The starting design is a 67-residue minibinder set against a Flavobacterium protein, the C5a peptidase/Subtilisin-like protease SBT2-like Fn3-like domain-containing protein. All structures and binding outcomes here are predictions, with no measurements behind them.

Target sequence, possibly a single domain: MKSKSTLKKAVKFVSNCKYIFLLSKNIFQKSIFSFTLFLISTISFAQSGACKTTLEVEKNRNYSNAGEDGAYFTLVLTNEGNSTDVYNLNAANVNSACSNNDGTGTSDNVNLNSTFLDNNSSLITSITVPANQTATFSIHLTVPQGTSFNKWNCTQINAVSTNCSNYTVNTVVHTIVNNPSEN

Starting binder: QPQSFYERAAQRLQQAGGQPLTEEQRALFQMLGKALEKSGQSNAEDQLLDMMKNYDRERRRRQQRQQ

This is the structural model for those sequences.
Amino acid sequence: MKSKSTLKKAVKFVSNCKYIFLLSKNIFQKSIFSFTLFLISTISFAQSGACKTTLEVEKNRNYSNAGEDGAYFTLVLTNEGNSTDVYNLNAANVNSACSNNDGTGTSDNVNLNSTFLDNNSSLITSITVPANQTATFSIHLTVPQGTSFNKWNCTQINAVSTNCSNYTVNTVVHTIVNNPSEN
Amino acid sequence: QPQSFYERAAQRLQQAGGQPLTEEQRALFQMLGKALEKSGQSNAEDQLLDMMKNYDRERRRRQQRQQ
């Protein structure tokens, strides 16, 4: 019968494992806590450092004229980052921070309205671009009633990353307003 | 004197069967032509011609609706 000697050794082994477990539990818990805090910190900074995006006008066709139906520009947004990103789209009239490139000053430039369209001509305010991929969309500029014709507009288009804090890319388009009474 | 982008694009429009530009259209496309020349883009004259062709097509459509 191996019962009593084996049992006494088993009880002592269990007690010794309990102490070893309690000691390693405390050290392990402190190490896990420190490692977890370190990992949380590195994850936050790594996301900020991974963003690389470009926004361009397709084929560099960043000049147009606007008639009754306004003007359209096709934009190309490339996400060279390592994760899918969603970009919020906005536009602003930037006439004074721009040049008409025809020798005229910008003081007489006009403001246009803007909307963004997907490739199905549906209204959008954001676009999702997977890592290392390119997407296209359009801006539609329209001429408010009473706008002077044969005048320039300069519009800045912004794509604001939702993944990357304070990360915005932009491009500028130039539009001249047609005379609406030309036949 | 060398021809401007406007003059070359307008000549190409006529050779392609486009209608003559009006005096006011001429002023508009001259402004566009100057801006495109100064931009330094390699395709600038072709862009100007494409804008002229698109405008001419829209003008022809409007004229057909009025007949």

The binder's second helix lays L28, L32, A35 and L36 across a patch formed by target strand residues Y63, W152 and I176. Its third helix rests M51 on target Y63 and S64 and reaches into polar loops that carry the acidic D69 and E182. Each trial makes one substitution in the baseline, the best design so far.

## Trial 1: E24→S

Problem: Is the E24→S variant predicted to bind the target more strongly?

Solution: Yes, it is predicted to bind far more strongly. Binder E24, in helix 2, holds a negative charge close to target E182. Serine is neutral, and it hydrogen-bonds to that same glutamate. Trading repulsion for a hydrogen bond probably explains the gain, and this variant becomes the baseline.

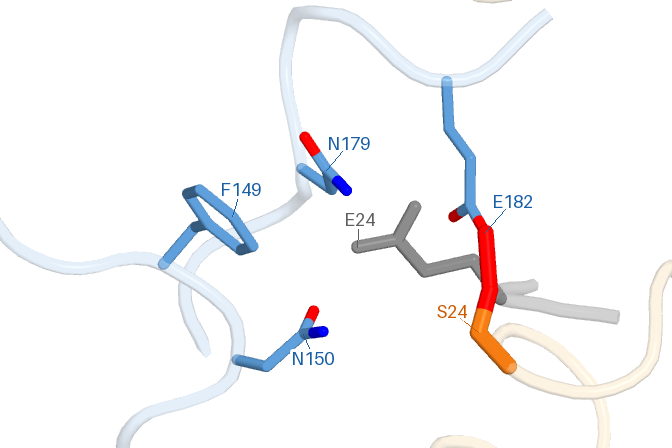
E24→S near target N150, N179 and E182, with the old side chain gray, the new one orange and target residues blue. In every panel, a dashed line is a polar contact in that particular model; the text goes by what most predictions agree on, which may be fewer bonds.

## Trial 2: R61→K

Problem: Should we expect R61→K in the binder to leave binding intact, or change it?

Solution: Change it, for the worse, the prediction says. This helix 3 arginine forms a salt bridge with target D69, whereas lysine hardly reaches it. The charge is the same, so arginine's length and broad guanidinium group seem to matter. Binder E58 also loses hydrogen bonds to target G67 and N178. Arginine stays.

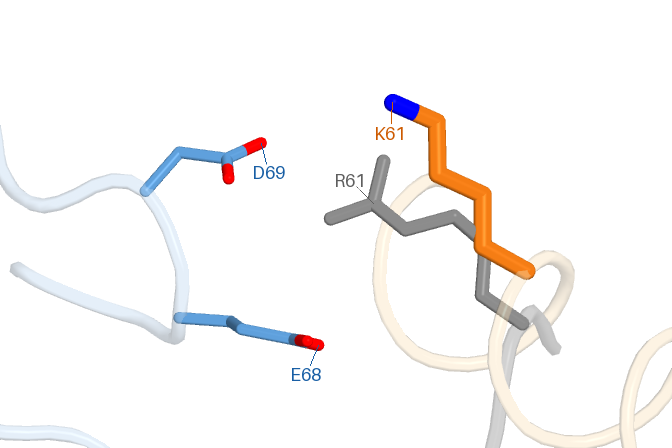
Binder R61→K beside target E68 and D69.

## Trial 3: Q25→A

Problem: Would Q25→A tighten or loosen the grip on the target?

Solution: Tighten it, as modelled. The helix 2 glutamine rests against target E182, which alanine only grazes. Binder T22 now packs there instead, while binder S24 gains a backbone hydrogen bond to target N150 and binder M31 meets target W152. A smaller residue may let its neighbors settle in, outweighing hydrogen bonds lost by binder Q47 and M51. A25 joins the baseline.

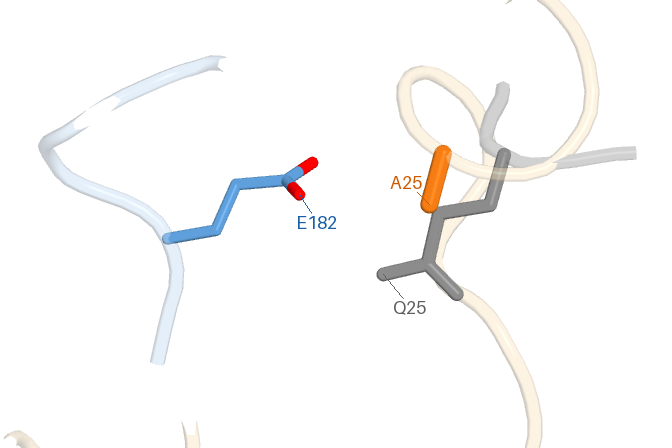
Q25→A beside target E182.

## Trial 4: R59→V

Problem: Is R59→V expected to enhance affinity or reduce it?

Solution: It is expected to reduce it sharply. Binder R59, in helix 3, lies against target N183 and hydrogen-bonds to its backbone. Valine's short, nonpolar side chain cannot make that bond and only brushes target E182 and N183. The contacts just gained by binder T22, S24 and M31 vanish too, suggesting a wider shift in fit. The baseline keeps R59.

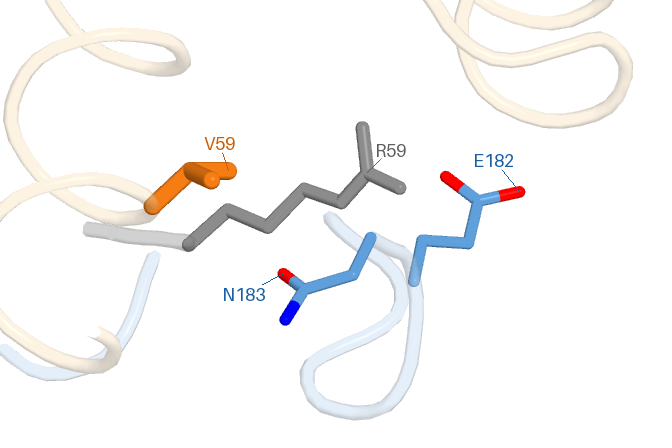
R59→V near target E182 and N183.

## Trial 5: S24→E

Problem: Does S24→E bring about stronger binding than the baseline's?

Solution: No, predicted binding weakens greatly. The restored glutamate keeps the backbone hydrogen bond to target N150 and adds a hydrogen bond to target N179. But where serine bonds to target E182, two negative charges face each other again, apparently at a cost that the new bond cannot repay. S24 remains.

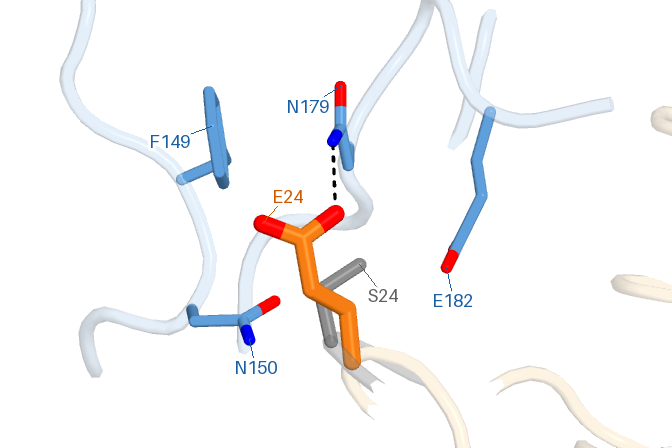
S24→E among target F149, N150, N179 and E182.

## Trial 6: E58→L

Problem: Is the E58→L variant predicted to bind more strongly?

Solution: No, it is predicted to bind more weakly. Binder E58, in helix 3, sits near the like charge of target D69, but it also packs against target G67 and E68 and hydrogen-bonds to the latter's backbone. Leucine makes no lasting contact. Relieving the repulsion seems not to be worth losing the hold on this loop, so E58 stays.

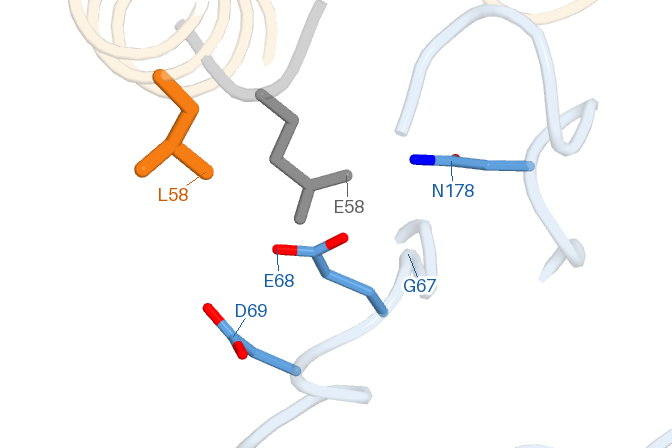
E58→L near target G67, E68, D69 and N178.

## Trial 7: M31→I

Problem: Should we expect M31→I to preserve binding, or alter it?

Solution: Expect a large change for the worse. Binder M31, in helix 2, nestles against target W152 and I176, while isoleucine scarcely meets either. Both side chains are hydrophobic, so shape is the likely difference: methionine is long and flexible, isoleucine shorter and branched near the backbone. The substitution is dropped.

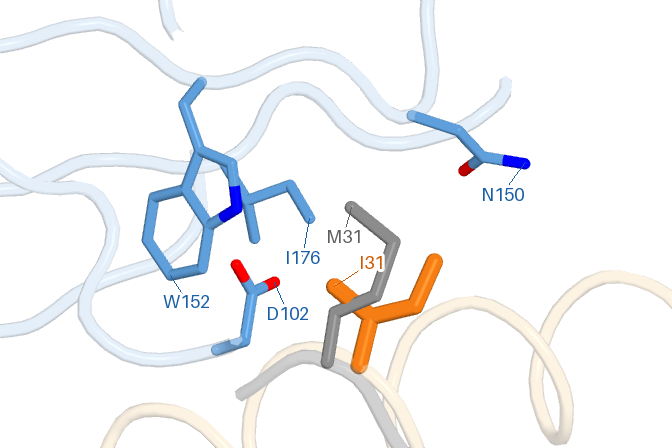
M31→I with target D102, N150, W152 and I176.

## Trial 8: A25→R

Problem: Would A25→R tighten or loosen the binder's hold?

Solution: Loosen it considerably, in the prediction. Alanine has little contact with target E182, whereas arginine packs against it, forms a salt bridge and hydrogen-bonds to the backbone of target N183. Yet binder T22 loses its packing on target E182, and binder S24 and L28 lose contacts with target N150. The added bulk may displace neighbors that matter more than the new bonds. A25 stays.

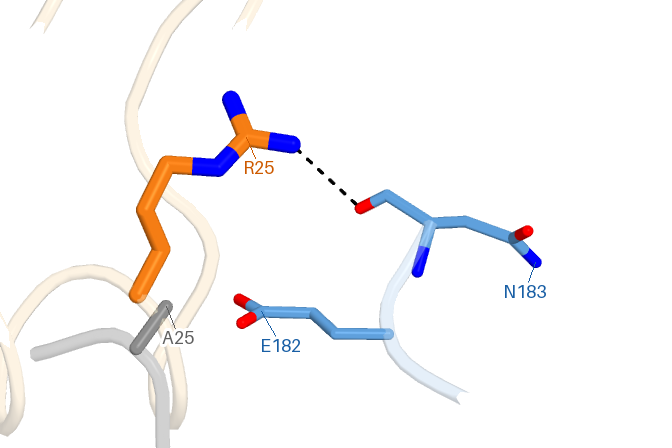
A25→R beside target E182 and N183.

## Trial 9: L32→A

Problem: Is L32→A expected to raise affinity or lower it?

Solution: It is expected to raise it. The helix 2 leucine touches target Y63, W152 and I176, and alanine keeps only W152. Some neighboring contacts go too, but binder Q47 gains hydrogen bonds to the target backbone at N60, N62 and Y63. Local packing does not explain the gain; perhaps less bulk lets helix 3 seat better. A32 enters the baseline.

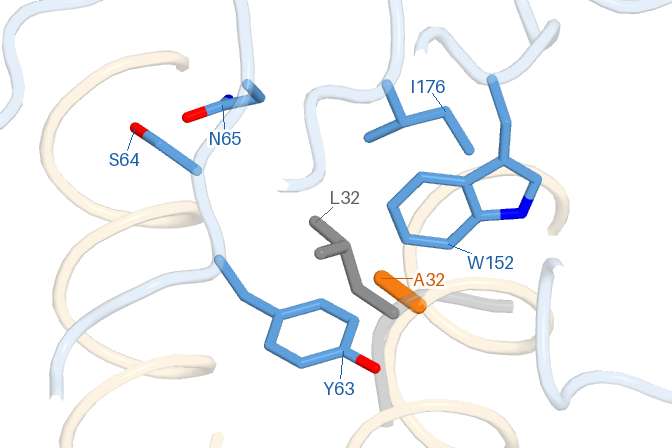
L32→A with target Y63, W152 and I176.

## Trial 10: R62→M

Problem: Does R62→M give stronger binding than the baseline?

Solution: No, computed binding weakens. Binder R62, in helix 3, hydrogen-bonds to the backbone of target E182, while methionine merely skims target S181. Binder Y55 also loses its hydrogen bond to target E182, and binder R59 lets go of target N183. These polar contacts may support one another. R62 is retained.

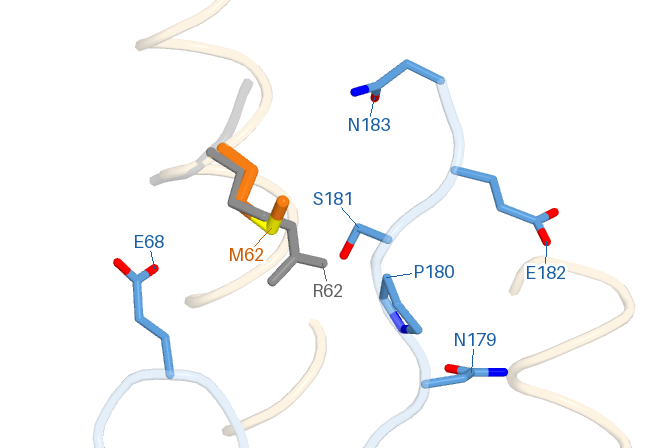
R62→M near target S181, E182 and N183.

## Trial 11: L21→F

Problem: Is the L21→F variant predicted to be a stronger binder?

Solution: No, its predicted binding is comparable. Position 21 lies in a binder loop, where neither leucine nor phenylalanine keeps contact with the target, so the ring presumably has nothing to engage. Binder R59 loses its hydrogen bond to target N183 without evident cost. The baseline is unchanged.

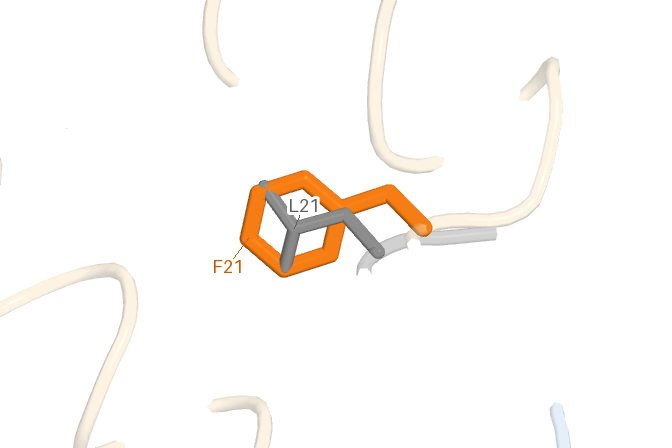
L21→F, with no target residue close enough to draw.

## Trial 12: F29→L

Problem: Should we expect F29→L to leave binding intact, or change it?

Solution: Leave it intact, by the prediction. Binder F29, in helix 2, only grazes target N65, and leucine has no persistent contact. The ring seems to contribute little to the interface, but replacing it brings no clear benefit. F29 stays.

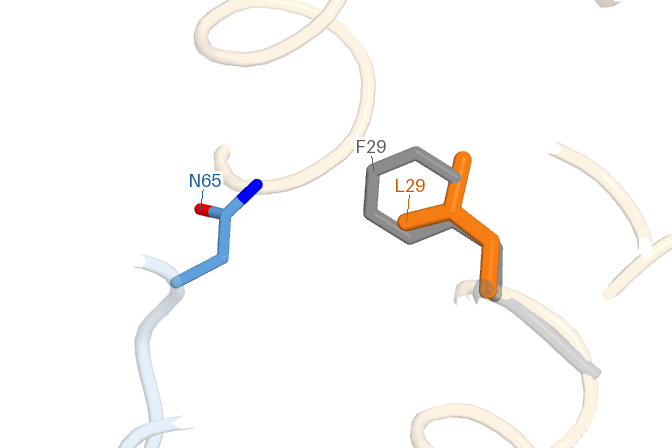
F29→L near target N65.

## Trial 13: M51→H

Problem: Would M51→H tighten or loosen the grip?

Solution: The modelled grip is far looser. Binder M51, in helix 3, packs against target S64 and N65 and makes a backbone hydrogen bond to the latter. Histidine manages only a glancing contact with target Y63, and binder L28, M31 and A32 lose packing as well. A rigid, more polar ring probably fits this spot poorly enough to disturb both helices. M51 is kept.

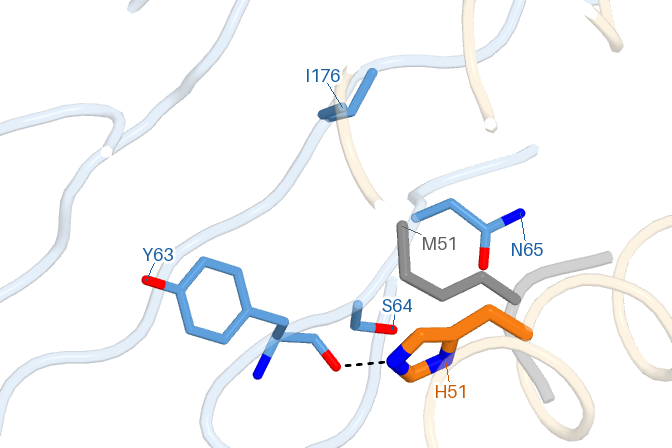
M51→H with target Y63, S64, N65 and I176.

## Trial 14: K38→A

Problem: Is K38→A expected to enhance or reduce affinity?

Solution: It is expected to do neither. Binder K38, in helix 2, leans on target loop residue N101, and alanine nearly loses that contact. Neither the packing nor the positive charge seems to count for much. The baseline keeps lysine.

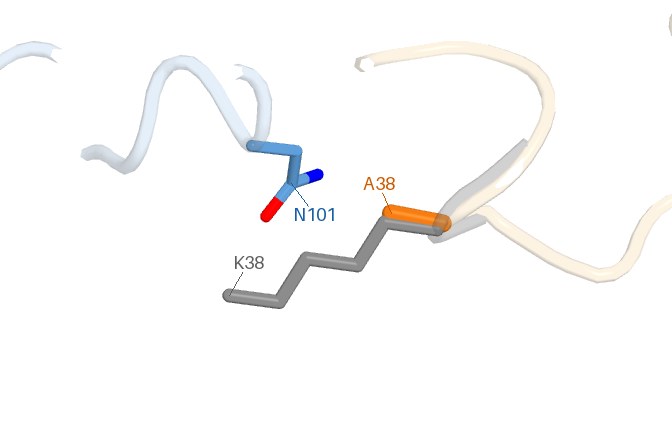
K38→A beside target N101.

## Trial 15: K38→T

Problem: Does K38→T bring stronger binding than the baseline's?

Solution: No, predicted binding roughly matches it. Threonine packs against target N101 as lysine does, and adds a hydrogen bond to its backbone. That bond may simply replace one with water, for little net gain. The substitution is not carried forward.

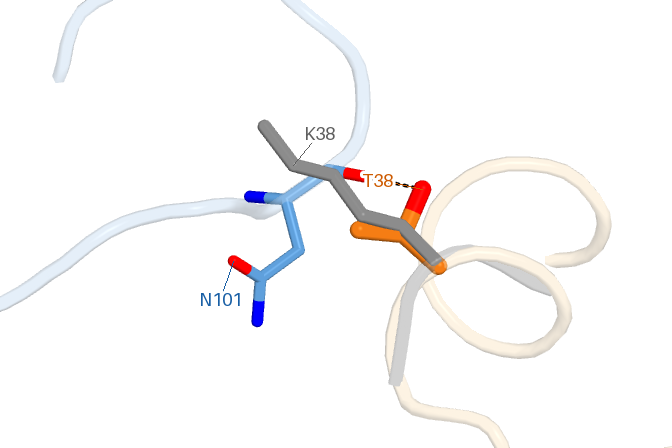
K38→T beside target N101.

## Trial 16: K38→S

Problem: Is the K38→S variant predicted to bind more strongly?

Solution: No, it is predicted to bind about as well. Serine exchanges lysine's packing on target N101 for a hydrogen bond to its backbone. Together with alanine and threonine, this suggests a tolerant position. K38 remains.

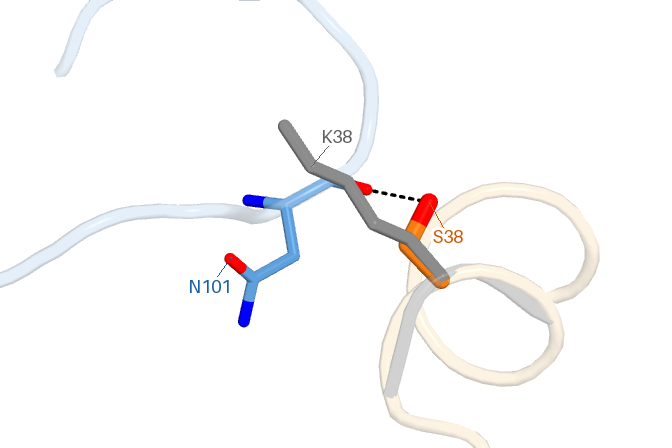
K38→S beside target N101.

## What this target wants

The best design overall carries E24→S, Q25→A and L32→A, and is predicted to bind far more strongly than the start.

Final binder: QPQSFYERAAQRLQQAGGQPLTESARALFQMAGKALEKSGQSNAEDQLLDMMKNYDRERRRRQQRQQ

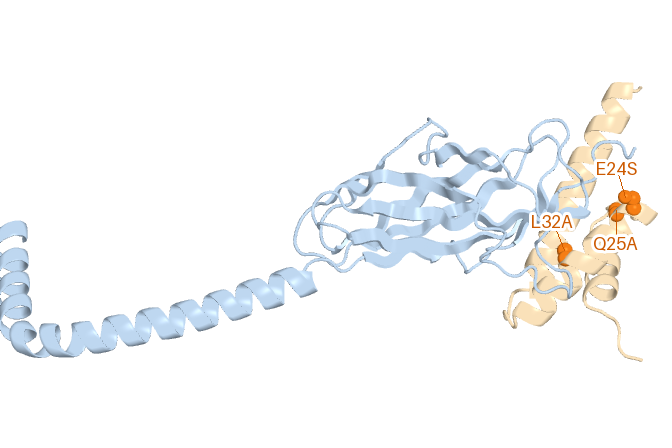
The final complex, with the target pale blue, the binder pale orange and side chains that differ from the start as orange spheres.

On binder helix 2, the predictions favor a closely fitted hydrophobic face, with L28, M31, A32, A35 and L36 covering target Y63, W152 and I176. Methionine is preferred to isoleucine at 31, and alanine to leucine at 32. Near target E182, they favor small, neutral binder residues: a hydrogen-bonding serine at 24 and alanine at 25.

On helix 3, they favor methionine at 51 against target S64 and N65, and long polar side chains along the target's loops. Binder Q47 and E58 hydrogen-bond to the target backbone, while binder arginines 59, 61 and 62 engage target N183, D69 and E182, respectively. Binder positions 21, 29 and 38 tolerate the substitutions tried.

The predictions argue against a negative charge at binder position 24, bulk at 25, histidine at 51, lysine at 61, and nonpolar replacements at 58, 59 or 62. They also favor judging each side chain along with its neighbors, since even a new salt bridge can come with a poorer overall fit.